Designing a minibinder against an Algoriphagus mobilisation domain

The site posed a problem of mixed chemistry: a largely helical surface with exposed hydrophobic side chains, interspersed with amides and flanked by charges of both signs. A binder had to cover the greasy parts without stranding the polar ones. The target was a bacterial mobilisation domain-containing protein from Algoriphagus, possibly a single domain of it. Nothing was measured experimentally; all structures and binding effects were computational predictions.

Target sequence: MKEKRENLSWVSVRLKPDIFARLKEESRSLGVSLSHLIRMKLSSETVKIIDTKGILNAIDKVVAEQARVNNNINQLAKHANTYRDKISPEIFLNHTIQMAKHLEHRDFMNKFLKQIYQAIK

Starting binder, 93 residues: SRLKEALRRLAEASIRRFLRRAEEEEDPDVAENYRMLAEVLRSVLDELLRAESPEEMLRKLERLYEQAAPHAHDDPIAMFVEALEELREEVRR

In silico complex, binder last:
Amino acid sequence: MKEKRENLSWVSVRLKPDIFARLKEESRSLGVSLSHLIRMKLSSETVKIIDTKGILNAIDKVVAEQARVNNNINQLAKHANTYRDKISPEIFLNHTIQMAKHLEHRDFMNKFLKQIYQAIK
Amino acid sequence: SRLKEALRRLAEASIRRFLRRAEEEEDPDVAENYRMLAEVLRSVLDELLRAESPEEMLRKLERLYEQAAPHAHDDPIAMFVEALEELREEVRR
């Protein structure tokens, strides 16, 4: 709806020559002004300005840390099983409960990661 | 004793169930939890067989039940809670 054009603000930006050339050719091909094309692209929900690399790096670190914790819990469980006569069933059960909680967090993080990758592709 | 023989039969049947579920589980970490709970149940049986009275057995089973029950949304732990309930029922008989 064109009733909102009186609320436009002005901004100036320098573009790399290859980016400018591609935008200008695209605007010519579509038959729209360069300004119109830029507004269309900035209005698209398929393109968001997100620190994507930073977010993916942070997720990779969390996944790696969860894998390390999972390995440590598994090694403790194997060690406890080896010495089961020396460890009460209550302690052994607690290790199993902690592993179950870790797997819940792992599964939540895996679903979250999948959703983020789908959102930023 | 007759009680201890019944407890052994119940616990060993449950242990076989845990090991069967571990073989069926596609997630190796969940499968390991089934195996670990089978080992916990073996340790529980050993303590019940060494117990001097049914009242001592019930106290041990109740402590484990209180520890596990809040986590019974987890399928392996739910099955372990059921195994504890079967043992407790047998002791009360």

The binder initially laid its second helix along target P89, F92, L93, T96, M99 and L103, with further contacts from helices 3 and 4 and the loops. Each step applied a set of mutations to the binder's working design, the best so far.

Step 1, L37A/E47R/Q67R/I77E, was likely a large setback. Binder L37 and I77 had rested on target T96 and I97, E47 on P89, and Q67 had hydrogen-bonded to the backbone of E90. The variant could not be placed reliably. Shrinking one hydrophobic contact and charging another may have contributed.

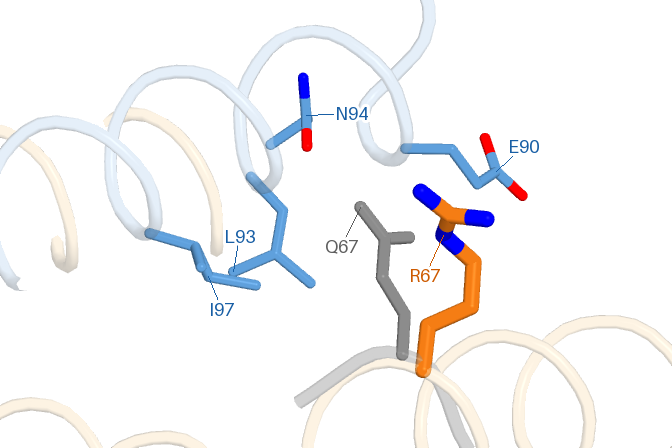
Q67R near target E90, L93, N94 and I97, with the variant laid onto the earlier pose (old side chain gray, new orange, target blue). These views use one predicted model apiece and draw its polar contacts as dashes; a bond that most other predictions lack is treated as absent in the text.

In step 2, the model suggested that S43W/V44L/D46H/L64T lowered affinity. The binding mode became uncertain. Binder S43 and V44, on helix 2, and L64, on helix 3, had all bordered target P89, so the larger residues may have crowded it while threonine covered less. Removing the acidic D46 from beside target D85 did not rescue the set.

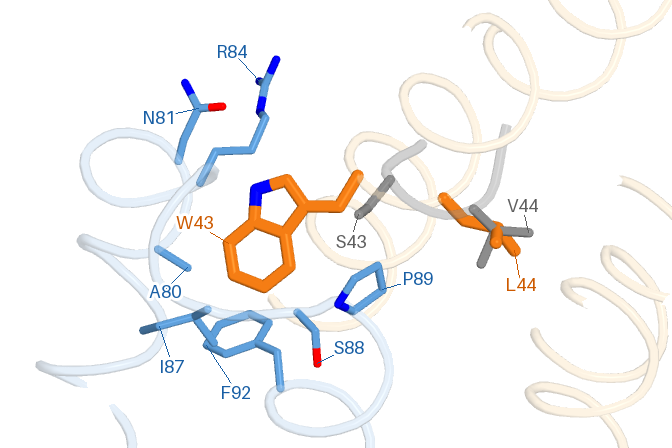
S43W and V44L with target R84, I87, P89 and F92.

When E39L/E47Q/D74E/F80Y was introduced in step 3, the predicted complex was much weaker. Binder E39, E47, D74 and F80 had touched target F92, P89, A100 and L93, respectively. No dependable pose emerged, and the old contacts did not explain so large a loss.

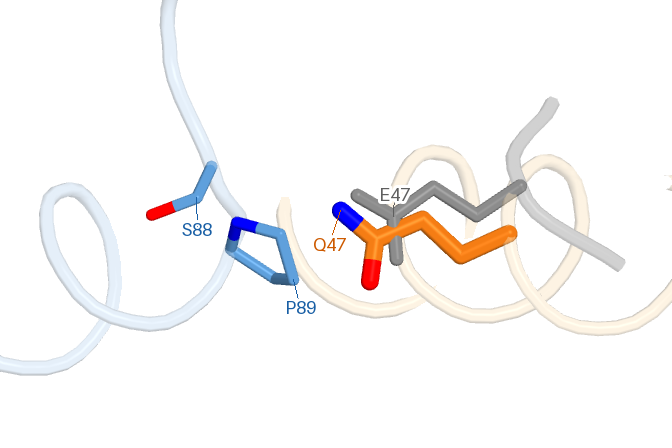
E47Q beside target S88 and P89.

What D27E/D29K/E47S/Q67Y did to predicted binding in step 4 was weaken it sharply. Binder D27 and D29 had both formed salt bridges with target R106. Lysine at 29 plausibly turned attraction into repulsion, though the variant's contacts could not be resolved.

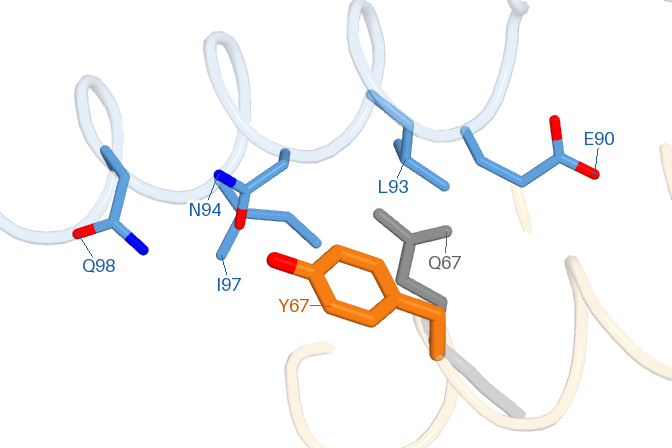
Q67Y, laid onto the earlier pose, near target E90, L93, N94 and I97.

Step 5 set D29N/D46S/Q67M/H73R against the working design, and the predicted advantage went to the working design. The mutations removed a charge facing target R106, the amide that bonded to target E90, and the loop histidine that bonded to target E104. Without a trustworthy pose, none could be singled out.

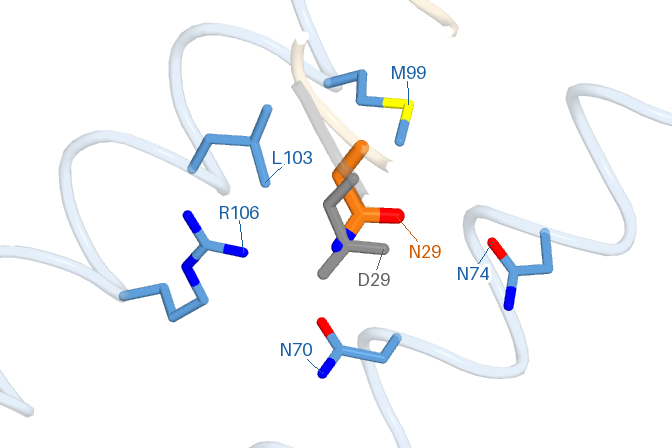
D29N with target N70, L103 and R106.

Step 6, D29E/N33H/Q67K/I77M, was likely a wash. Binder E29 kept the bridge to target R106, and H33 added a hydrogen bond to the target's T96 backbone along with broader packing. Binder K67 traded the E90 backbone bond for one to target N94, while M77 only grazed target I97. Gains and losses may have cancelled, and the starting design stayed.

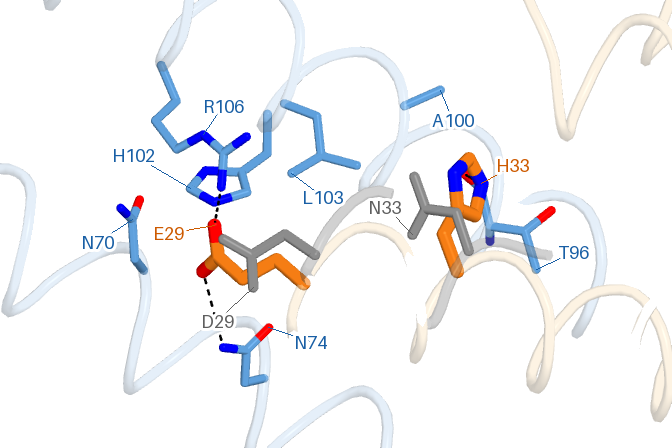
D29E and N33H among target T96, A100, L103 and R106.

In step 7, the model suggested that D27H/E39R/Q67E/D74E left affinity far lower. It found no convincing arrangement. Binder position 27 lost the acid that had paired with target R106, and position 67 gained one beside target E90, both plausible electrostatic costs.

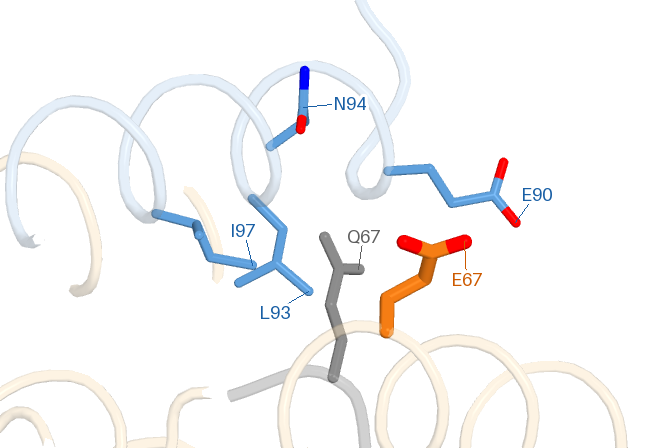
Q67E near target E90, L93, N94 and I97.

With D27A/N33S/E39D/E47L in step 8, the modelled complex was much weaker and its geometry uncertain. Alanine could not keep the salt bridge to target R106, and the shorter side chains at binder 33 and 39 may have fallen short of target M99 and F92.

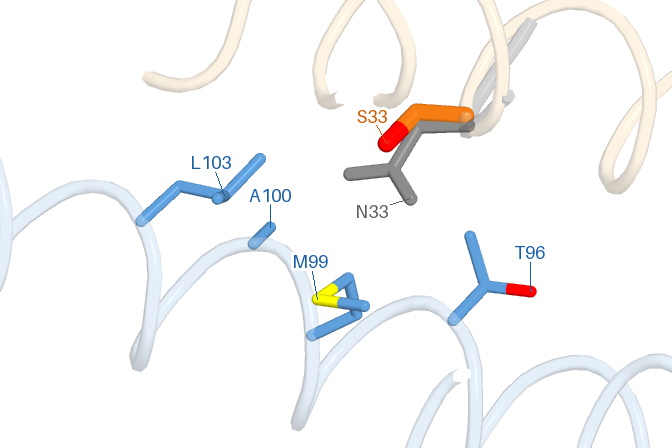
N33S, laid onto the earlier pose, facing target T96, M99, A100 and L103.

What L7V/D29E/V40T/D74S did in step 9 was leave predicted binding about as it was. Binder E29 held target R106 and added a hydrogen bond to N70. Binder T40, similar in shape to valine, still met target F92 and L93, while S74 loosened its contact with A100. Binder position 7 lay outside the interface. The starting design was kept.

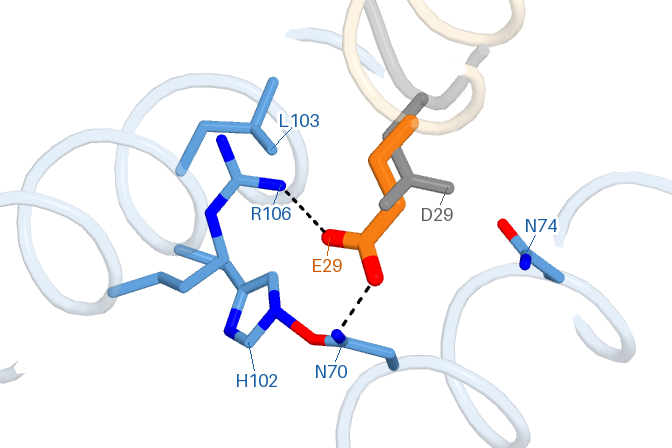
D29E with target N70, L103 and R106.

In step 10, D29Y/E32F/E39D/E47Y lost the predicted comparison to the working design. Rings replaced the binder acids beside target R106, N74 and P89, and the side chain facing target F92 was shortened. Added bulk or the missing salt bridge could have mattered, but the pose was too doubtful to tell.

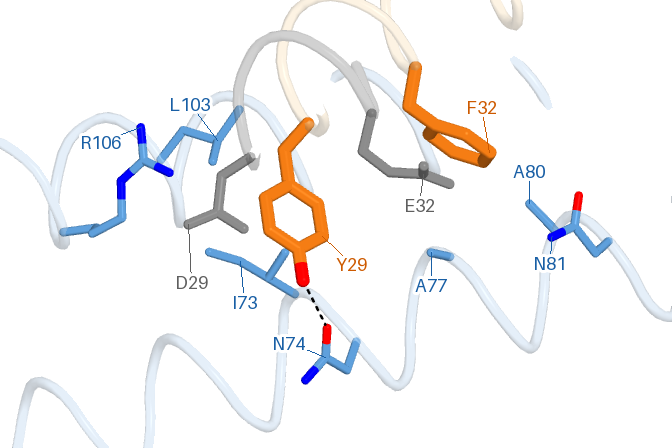
D29Y and E32F near target I73, N74, N81 and R106.

Step 11, L37H/E39Y/V40L/R88I, was likely an improvement. On helix 2, binder Y39 touched target R84 as well as F92, and L40 extended valine's coverage of F92 and L93 to P89. Binder H37 stayed against target T96, and I88 made no lasting contact. Elsewhere, binder E32 gained a hydrogen bond to target N81. Fuller coverage around F92 was a reasonable explanation, though no mutation was isolated. This became the working design.

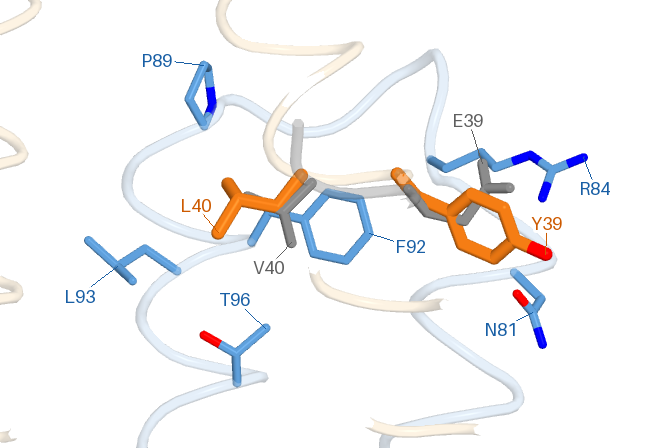
V40L and E39Y against target R84, P89, F92 and L93.

In step 12, the model suggested that D29E/L40Y/A68E/I77N reduced affinity greatly, leaving no reliable pose. Tyrosine may have been too large for the space against target P89, F92 and L93. The set also put a charge at binder 68, against target L93, and an amide at binder 77, against I97, both poor partners for hydrocarbon.

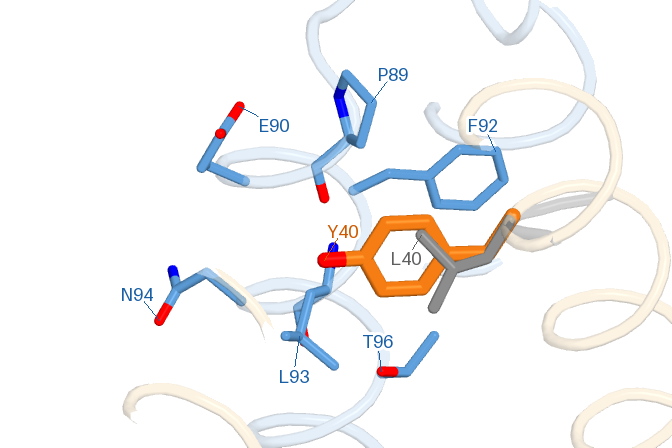
L40Y, laid onto the earlier pose, among target P89, F92, L93 and T96.

When D27R/N33I/M36Y/I77V was introduced in step 13, the predicted complex was far weaker. Binder R27 paired with target D107 but faced the like charge of R106, and V77 no longer reached target I97. Binder I33 kept its packing on target M99 and L103. Binder Y36 spread further than methionine and hydrogen-bonded to target H95, yet the E32 bond to target N81 disappeared. New contacts alone did not ensure a better design.

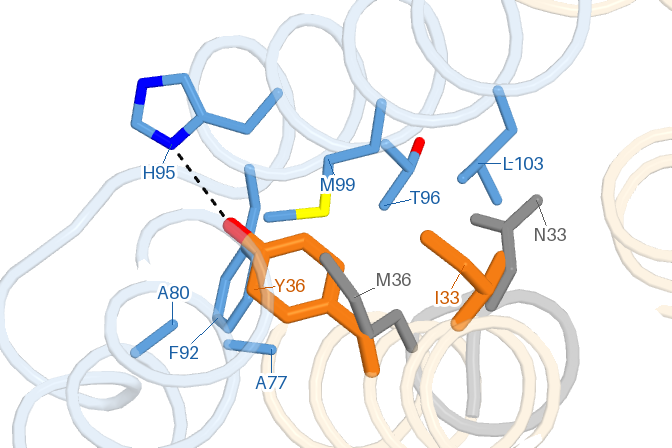
M36Y and N33I with target F92, H95, T96, M99 and L103.

What D29A/Y39V/R63L/H71V did to computed binding in step 14 was weaken it. Binder A29 gave up the bridge to target R106 and only brushed I73, while L63 lost a marginal contact with target E90. The valines at 39 and 71 kept their partners, target R84 and F92, and I97, though with less surface to offer. The loss at 29 was the most visible candidate.

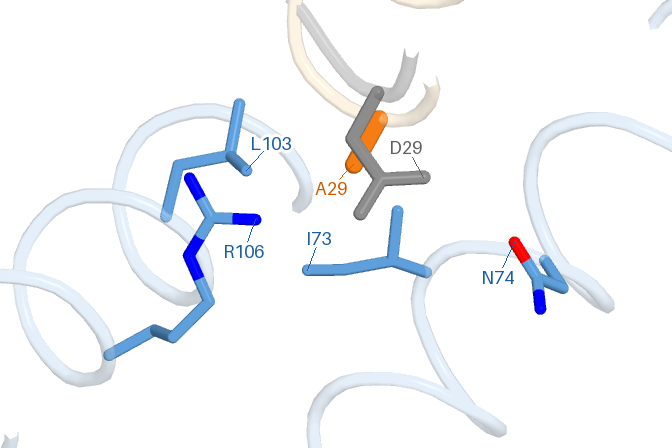
D29A facing target I73, N74, L103 and R106.

Step 15 set F18L/D29N/N33Q/K60R against the working design, with the predicted advantage going to the variant. Binder N29 replaced the salt bridge to target R106 with a hydrogen bond and touched both I73 and L103. The longer Q33 reached the target's T96 backbone while staying against M99 and L103. Binder H37 and Y39 gained hydrogen bonds to target T96 and the R84 backbone; positions 18 and 60 made no persistent contact. D29N had also appeared in the losing set of step 5, so its effect depended on context or was outweighed there. All four mutations were carried forward.

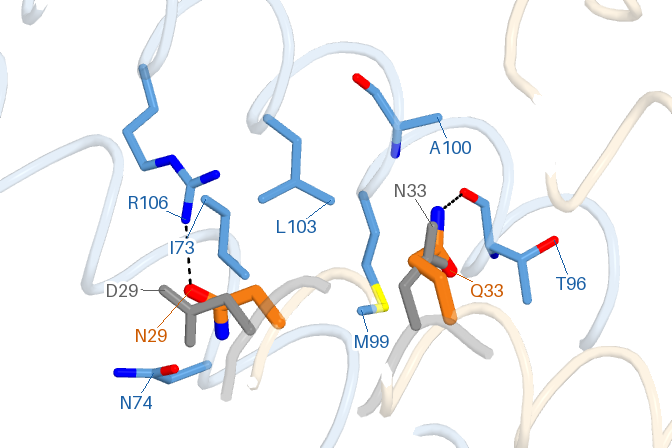
D29N and N33Q with target I73, T96, M99, L103 and R106.

Step 16, E32L/S43G/V44F/L64D, was likely a large setback. Leucine could not keep binder E32's hydrogen bond to target N81, and aspartate replaced a leucine lying against target P89 and the acidic E90. Near P89, glycine may have loosened helix 2 and phenylalanine crowded it. These remained inferences, since the variant had no well-defined pose.

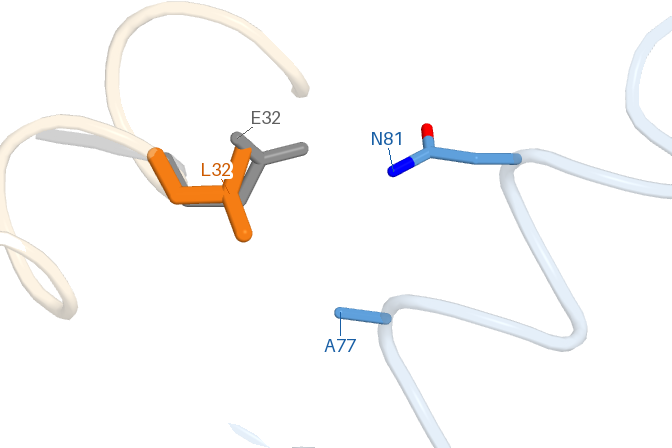
E32L, laid onto the earlier pose, beside target A77 and N81.

The best design was that of step 15, carrying F18L/D29N/N33Q/L37H/E39Y/V40L/K60R/R88I. It was predicted to bind far better than the start, with a confidently modelled interface.

Final sequence: SRLKEALRRLAEASIRRLLRRAEEEEDPNVAEQYRMHAYLLRSVLDELLRAESPEEMLRRLERLYEQAAPHAHDDPIAMFVEALEELIEEVRR

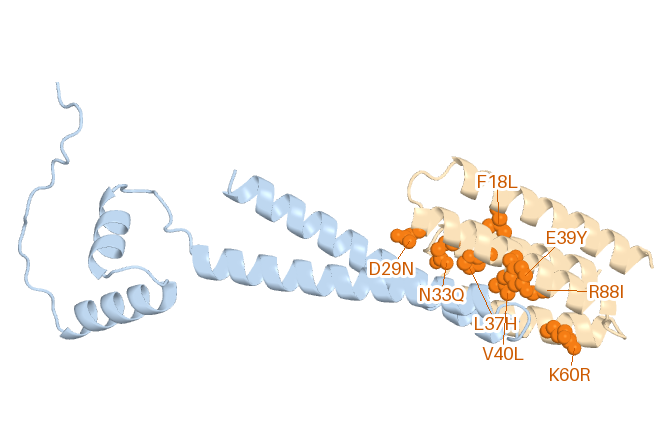
The final complex, with the target pale blue, the binder pale orange and side chains that differ from the start as orange spheres.

The predictions favored a binder whose second helix covered the target's hydrophobic stripe with moderately sized side chains: M36 over target A77, F92, T96 and M99, and L40 over P89, F92 and L93, with an aromatic Y39 reaching R84 and F92. Binder L64, A68, I77 and F80 completed the nonpolar cover of target P89, L93 and I97.

Around that core, the models favored side chains that could both pack and hydrogen-bond: Q33 and H37 at target T96, and Q67 at E90, supported by E32 at target N81 and H73 at E104. Target R106 was best served by an acid at binder 27 and a hydrogen-bonding partner at 29, which did not need to be charged.

The predictions disfavored sets that placed positive charge beside target R106, put acids at binder 64, 67 or 68, made 77 smaller or polar, or brought large rings to 36, 40, 43 or 44. Every set that replaced binder E47 also fared worse. Because mutations always came in groups, these were patterns across sets, and no single residue's effect was established.